# Designing a minibinder against a Streptomyces crystallin-domain protein

The most distinctive residue of this site is the phenylalanine that ends the target chain, beside a patch of strands bearing tyrosines and histidines. The target is a Streptomyces killer toxin-like beta/gamma crystallin domain-containing protein. All structures and binding outcomes here are computed predictions, not measurements.

Target sequence: MTSMKRTTRTATTTIKAVLLTAAAVAGLALTTTPAQAANCSLGGGVYICEYGVTTQNLPNGTTQQFVVGTDSAVWTRWTSTSGSWSGWQSMGGRAASKIYIHDGRFPDGDPWTFWVLYHGSDGYAHENGRKHDGNWTGWRVVDDF

Starting binder: QRLRDMTPEELRERIRERIRSYPPERLEFLGETLIFRVALEQNDEVREVLLEEAPIAIDAAEAAYRRDYPEEAEQFRRLLEAFRRRGQ

The binder has 88 residues, so any higher number belongs to the target. Binder residues Leu3, Leu11, Ile15, Arg18, Tyr22, Leu30, Thr33 and Leu34 surround the target's Phe145, while helix 2 lies against the strands. Each variant is compared with the baseline, the best design so far.

## 1. Phe29Leu, Leu34Glu

With Phe29Leu and Leu34Glu in helix 2, the binder is far less likely to bind, by the model. Phe29 had touched target Tyr100, His102, Leu117, His119 and Ala125, and Leu34 had met Phe145. No reliable pose emerges; losing the ring or placing a charge beside Phe145 could be responsible.

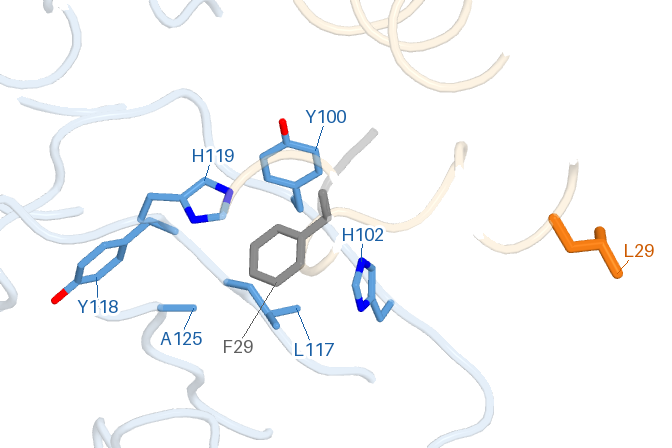
Phe29Leu on the baseline pose near target Tyr100 and His119, with the old side chain gray, the new orange and target residues blue. These views use one predicted model apiece and draw its polar contacts as dashes; the text follows the consensus of the predictions, so the two can differ.

## 2. Glu28Trp, Arg37Gln, Leu51Phe, Gly87Ile

Combining Glu28Trp, Arg37Gln, Leu51Phe and Gly87Ile makes predicted binding far less likely, with no dependable placement. Glu28 had paired with target Lys98, and Arg37 had contacted Tyr124 and the Val142 backbone. The other two positions lacked steady contacts, so the charged residues seem the likelier loss.

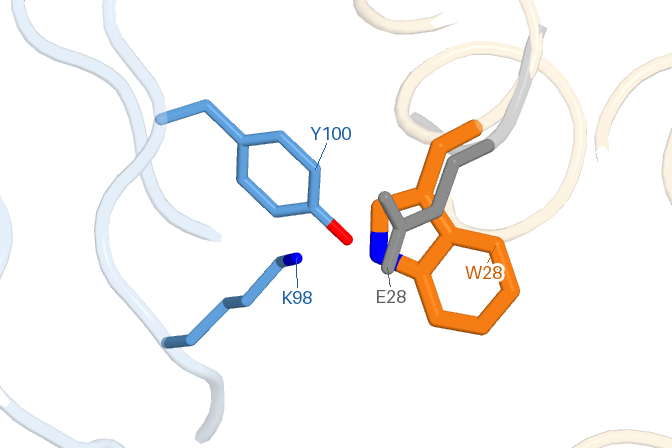
Glu28Trp on the baseline pose, with target Lys98 and Tyr100.

## 3. Leu40Glu, Leu79Val

Leu40Glu with Leu79Val leaves predicted binding about the same. On helix 2, glutamate rests against target Gly123 and Tyr124 as leucine did, suggesting a tolerant position. The pose shifts and Val79 reaches target Leu20, but binder Tyr22 stops packing against Phe145. Neither swap is kept.

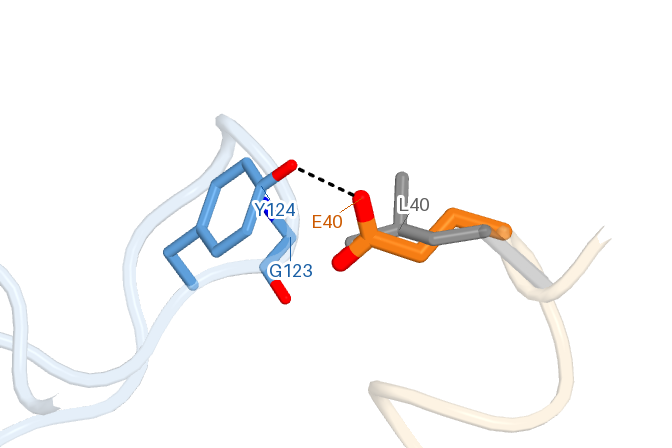
Leu40Glu in the new pose, beside target Gly123 and Tyr124.

## 4. Gln1Met, Thr33Ser

The variant carrying Gln1Met and Thr33Ser is predicted to bind more tightly and becomes the baseline. The previously unengaged first residue now brushes target Asp143 and Asp144. Where Thr33 leaned on Phe145, Ser33 grazes His119, Ala125 and Phe145. Its smaller size may let helix 2 resettle, though either swap could contribute.

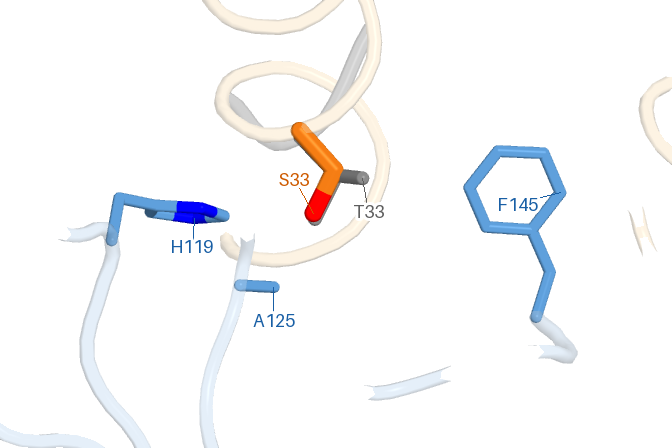
Thr33Ser in the new pose, among target His119, Ala125 and Phe145.

## 5. Phe29Leu, Glu32Leu

Pairing Phe29Leu with Glu32Leu leaves the design far less likely to bind, and the model cannot place it confidently. Glu32 had hydrogen-bonded to target Tyr100 and His119, both also partners of Phe29. Leucine offers neither those bonds nor a flat ring.

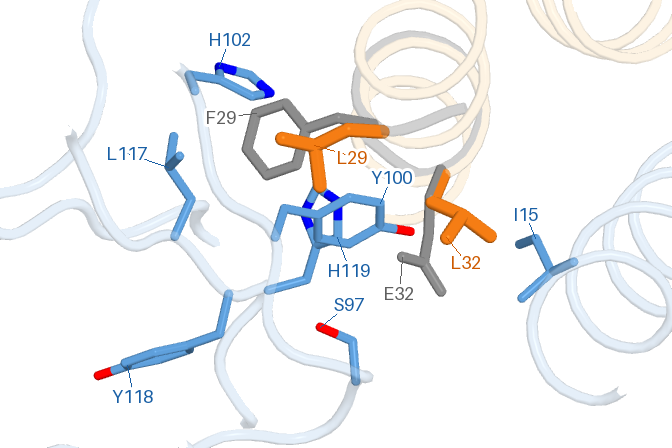
Phe29Leu and Glu32Leu on the baseline pose, near target Tyr100, His102 and His119.

## 6. Leu3Met, Leu30Arg

Leu3Met plus Leu30Arg is predicted to bind much more weakly. In the opening loop, Met3 keeps target Asp144 and Phe145 but loses Asp143. Arg30 still meets Phe145, while binder Arg18 and Tyr22 lose their hydrogen bonds to its backbone. A charge probably sits poorly in this largely hydrophobic pocket.

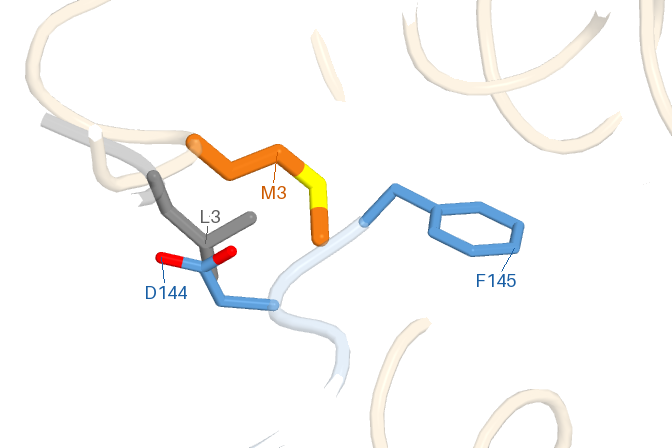
Leu3Met in the new pose, beside target Asp144 and Phe145.

## 7. Glu28Ser, Phe29Ile, Leu30Tyr, Ile35Ala

Glu28Ser, Phe29Ile, Leu30Tyr and Ile35Ala, all in helix 2, make binding far less likely, by the model. They remove the salt bridge to target Lys98, take the ring off the strands and enlarge a neighbour of Phe145; Ile35 had no stable contact. The pose is uncertain, and the effects cannot be separated.

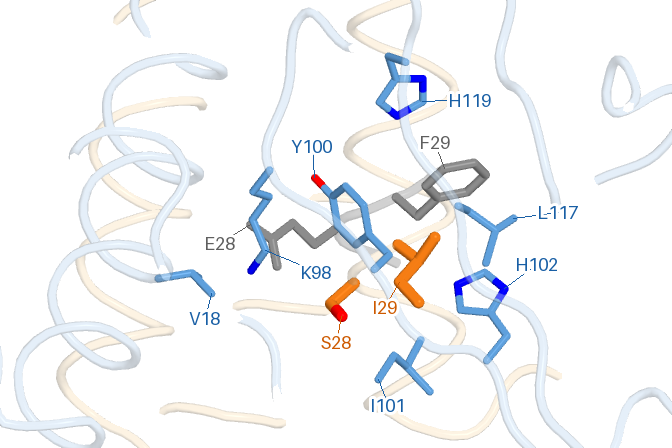
Phe29Ile and Glu28Ser on the baseline pose, with target Lys98, Tyr100 and His102.

## 8. Ile58Leu, Leu80Val

After Ile58Leu in helix 3 and Leu80Val in helix 4, predicted binding is essentially unchanged. Position 58 has no steady contact either way, and position 80 gives up only a glancing touch on target Leu30. The baseline stands.

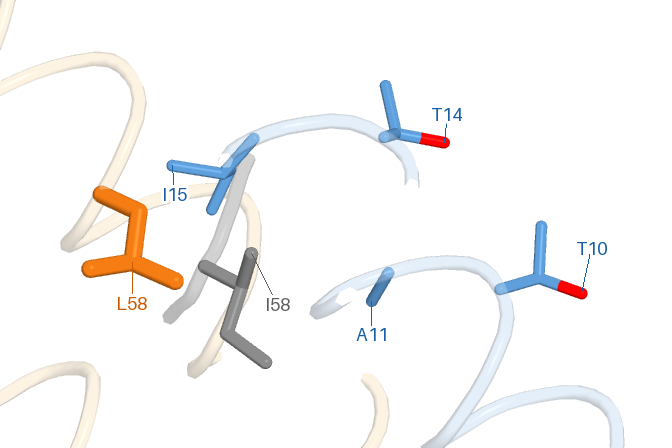
Ile58Leu, shown with target Thr14 and Ile15.

## 9. Phe29Met, Ser33Tyr

With Phe29Met and Ser33Tyr, the model finds binding far less likely and gives no convincing pose. Flexible methionine may replace the ring poorly, and tyrosine may crowd the space that serine occupies between target His119, Ala125 and Phe145.

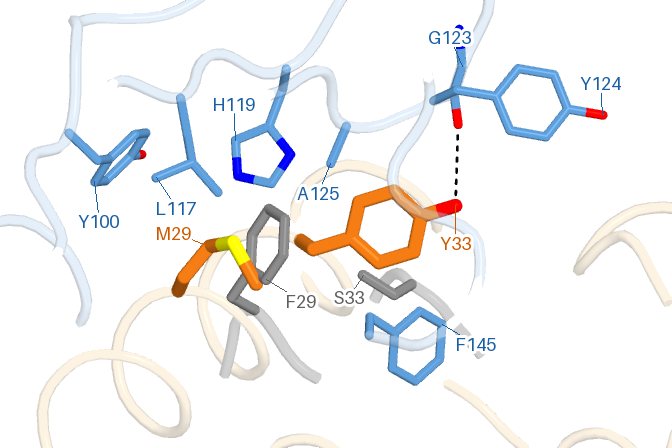
Phe29Met and Ser33Tyr, with target Tyr100, His119, Ala125 and Phe145.

## 10. Tyr22Met, Phe29Asn, Tyr65Leu, Phe76Lys

Tyr22Met, Phe29Asn, Tyr65Leu and Phe76Lys together are predicted to make binding far less likely, leaving the pose unresolved. Methionine lacks the hydroxyl of Tyr22, which had bonded to the target's Phe145 backbone, and asparagine is small and polar for Phe29's seat. Tyr65 and Phe76 had no lasting target contacts.

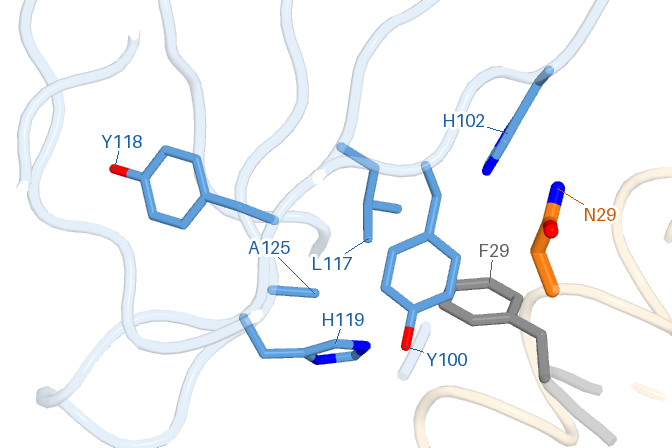
Phe29Asn, with target Tyr100, His102, Leu117 and His119.

## 11. Arg18Lys, Gly87Leu

With Arg18Lys and Gly87Leu, the design is predicted to bind much more tightly, and both swaps carry forward. Arg18, in helix 1, had packed against target Phe145 and bonded to its backbone; lysine only skims Asp144 and Phe145. Position 87 remains unengaged, and the shifted pose loses hydrogen bonds to Asp143 and His119. These contacts do not explain the gain.

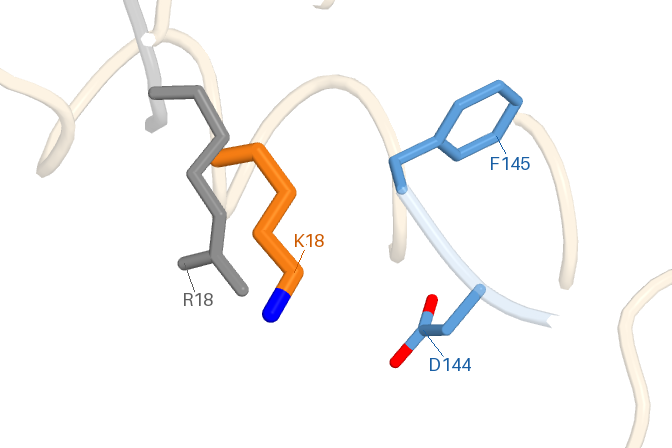
Arg18Lys beside target Asp144 and Phe145.

## 12. Gln75Arg, Phe83Trp

Gln75Arg and Phe83Trp, in helix 4, give a variant expected to bind more weakly. Phe83's faint touch on target Tyr100 disappears, neither new residue holds a contact, and Leu3 regains its backbone bond to Asp143. The cause is unclear.

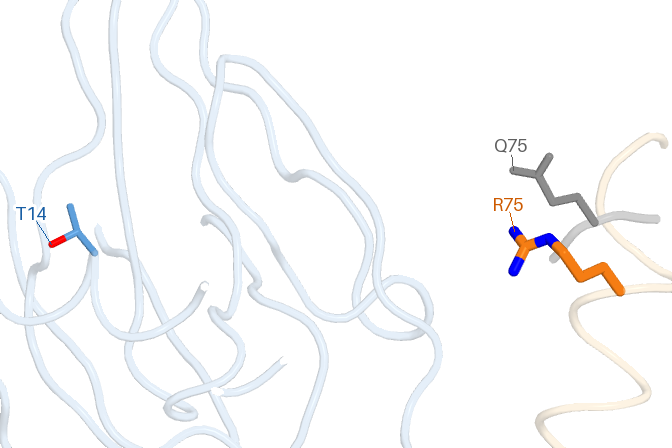
Gln75Arg, shown with target Thr14.

## 13. Gly31Val, Leu40Ala, Asp68Ile, Glu71Ala

The combination of Gly31Val, Leu40Ala, Asp68Ile and Glu71Ala is predicted to bind more tightly and becomes the baseline. Of these positions only 40 meets the target, trading packing against Gly123 and Tyr124 for light contact with Ser121, Asp122 and Gly123. Binder Phe36 moves from Gly123 to Ser97 and Gly120. This reseating may help, as might firmer helices.

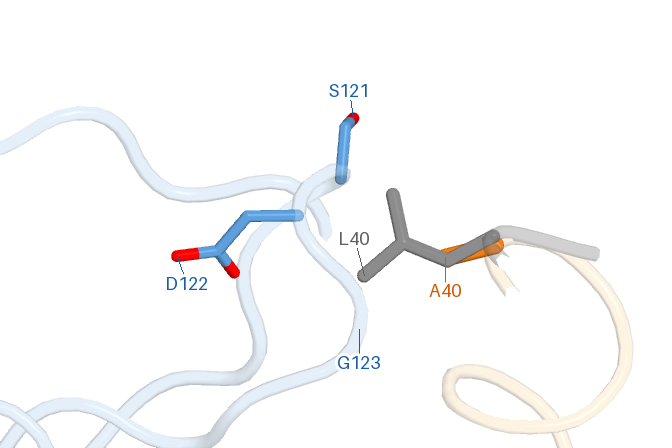
Leu40Ala in the new pose, by target Ser121, Asp122 and Gly123.

## 14. Glu32Leu, Ser33Ile

Glu32Leu with Ser33Ile is far less likely to bind, by the model, and yields no trustworthy pose. Leucine cannot keep the hydrogen bond to target Tyr100, and isoleucine may be too bulky where serine lightly met His119, Gly123 and Phe145.

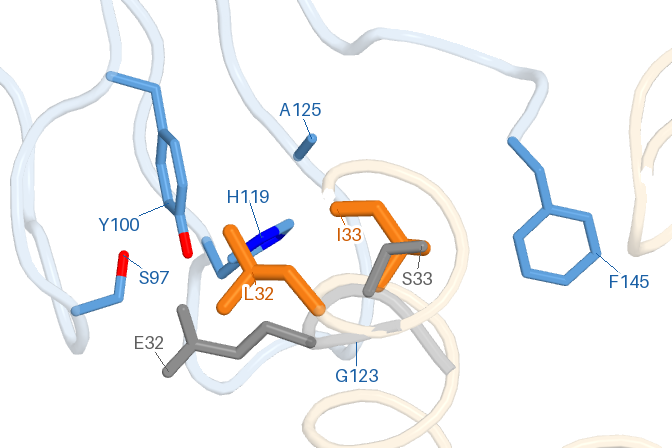
Glu32Leu and Ser33Ile on the baseline pose, near target Tyr100, His119 and Phe145.

## 15. Leu3His, Arg14Asn

For Leu3His with Arg14Asn, predicted binding is much weaker. His3 gains a hydrogen bond to target Tyr124 but leaves Asp144, and Asn14 loses the salt bridge to that same aspartate. Binder Tyr22 also releases Phe145. The new polar contacts apparently cannot repay a looser hold on the tail.

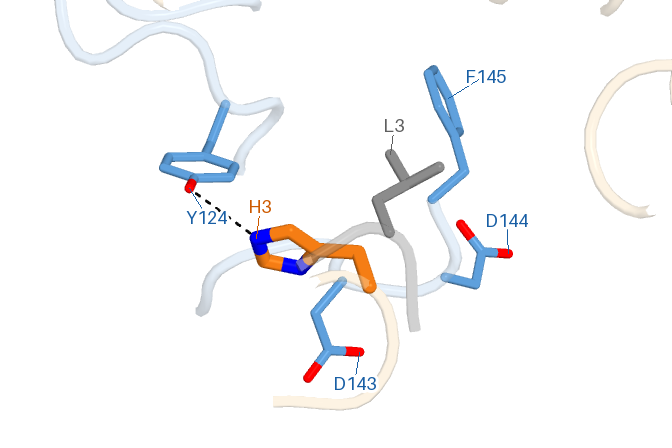
Leu3His among target Tyr124, Asp143, Asp144 and Phe145.

## 16. Arg26Tyr, Leu50Asn

A binder with Arg26Tyr and Leu50Asn is predicted to bind much more weakly, in a different pose. Tyr26 stays against target His102 but hydrogen-bonds to Asp144 instead of the Asp103 backbone. Asn50 loses a marginal contact with Phe145, and its polarity may unsettle the packing of helix 3.

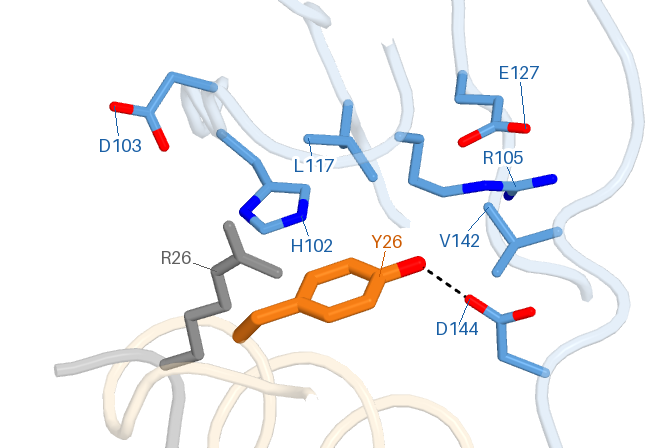
Arg26Tyr, with target His102, Asp103 and Asp144.

## 17. Phe29Asn, Glu32Phe

Phe29Asn alongside Glu32Phe makes binding far less likely, by the model, with no settled pose. A ring at 32 apparently cannot make up for losing both Phe29's packing on the strands and Glu32's bond to target Tyr100.

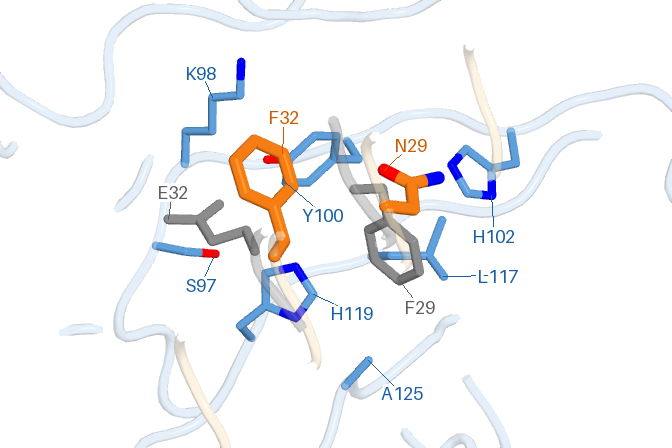
Phe29Asn and Glu32Phe on the baseline pose, near target Tyr100, His102 and His119.

## The final design

Variant 13 is the best overall, predicted to bind much more tightly than the start. It carries Gln1Met, Arg18Lys, Gly31Val, Thr33Ser, Leu40Ala, Asp68Ile, Glu71Ala and Gly87Leu.

Final sequence: MRLRDMTPEELRERIREKIRSYPPERLEFLVESLIFRVAAEQNDEVREVLLEEAPIAIDAAEAAYRRIYPAEAEQFRRLLEAFRRRLQ

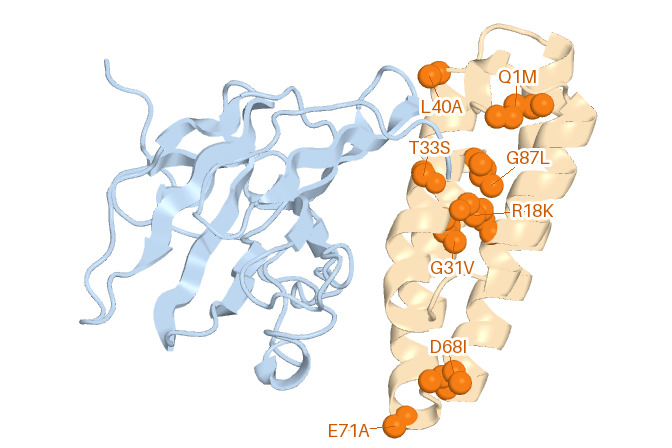
The final complex, with the target pale blue, the binder pale orange and side chains changed from the start as orange spheres.

## What this target wants

The predictions favor a hydrophobic pocket for target Phe145, built from binder Leu3, Leu11, Ile15, Leu30 and Leu34. Around it, Tyr22 bonds to the terminal backbone, and positively charged Arg14 and Lys18 pair with Asp144.

Along helix 2, they favor aromatic Phe29 against the strands, acidic Glu28 and Glu32 facing target Lys98 and Tyr100, Arg26 reaching the Asp103 backbone, and Phe36 against His119. Small residues appear to suit positions 33 and 40.

The predictions argue against replacing Phe29 or Glu32, adding bulk at 33, putting charge at 30 or 34, or removing the charge at 14. Every variant combines swaps, so these preferences are inferences, best supported at Phe29.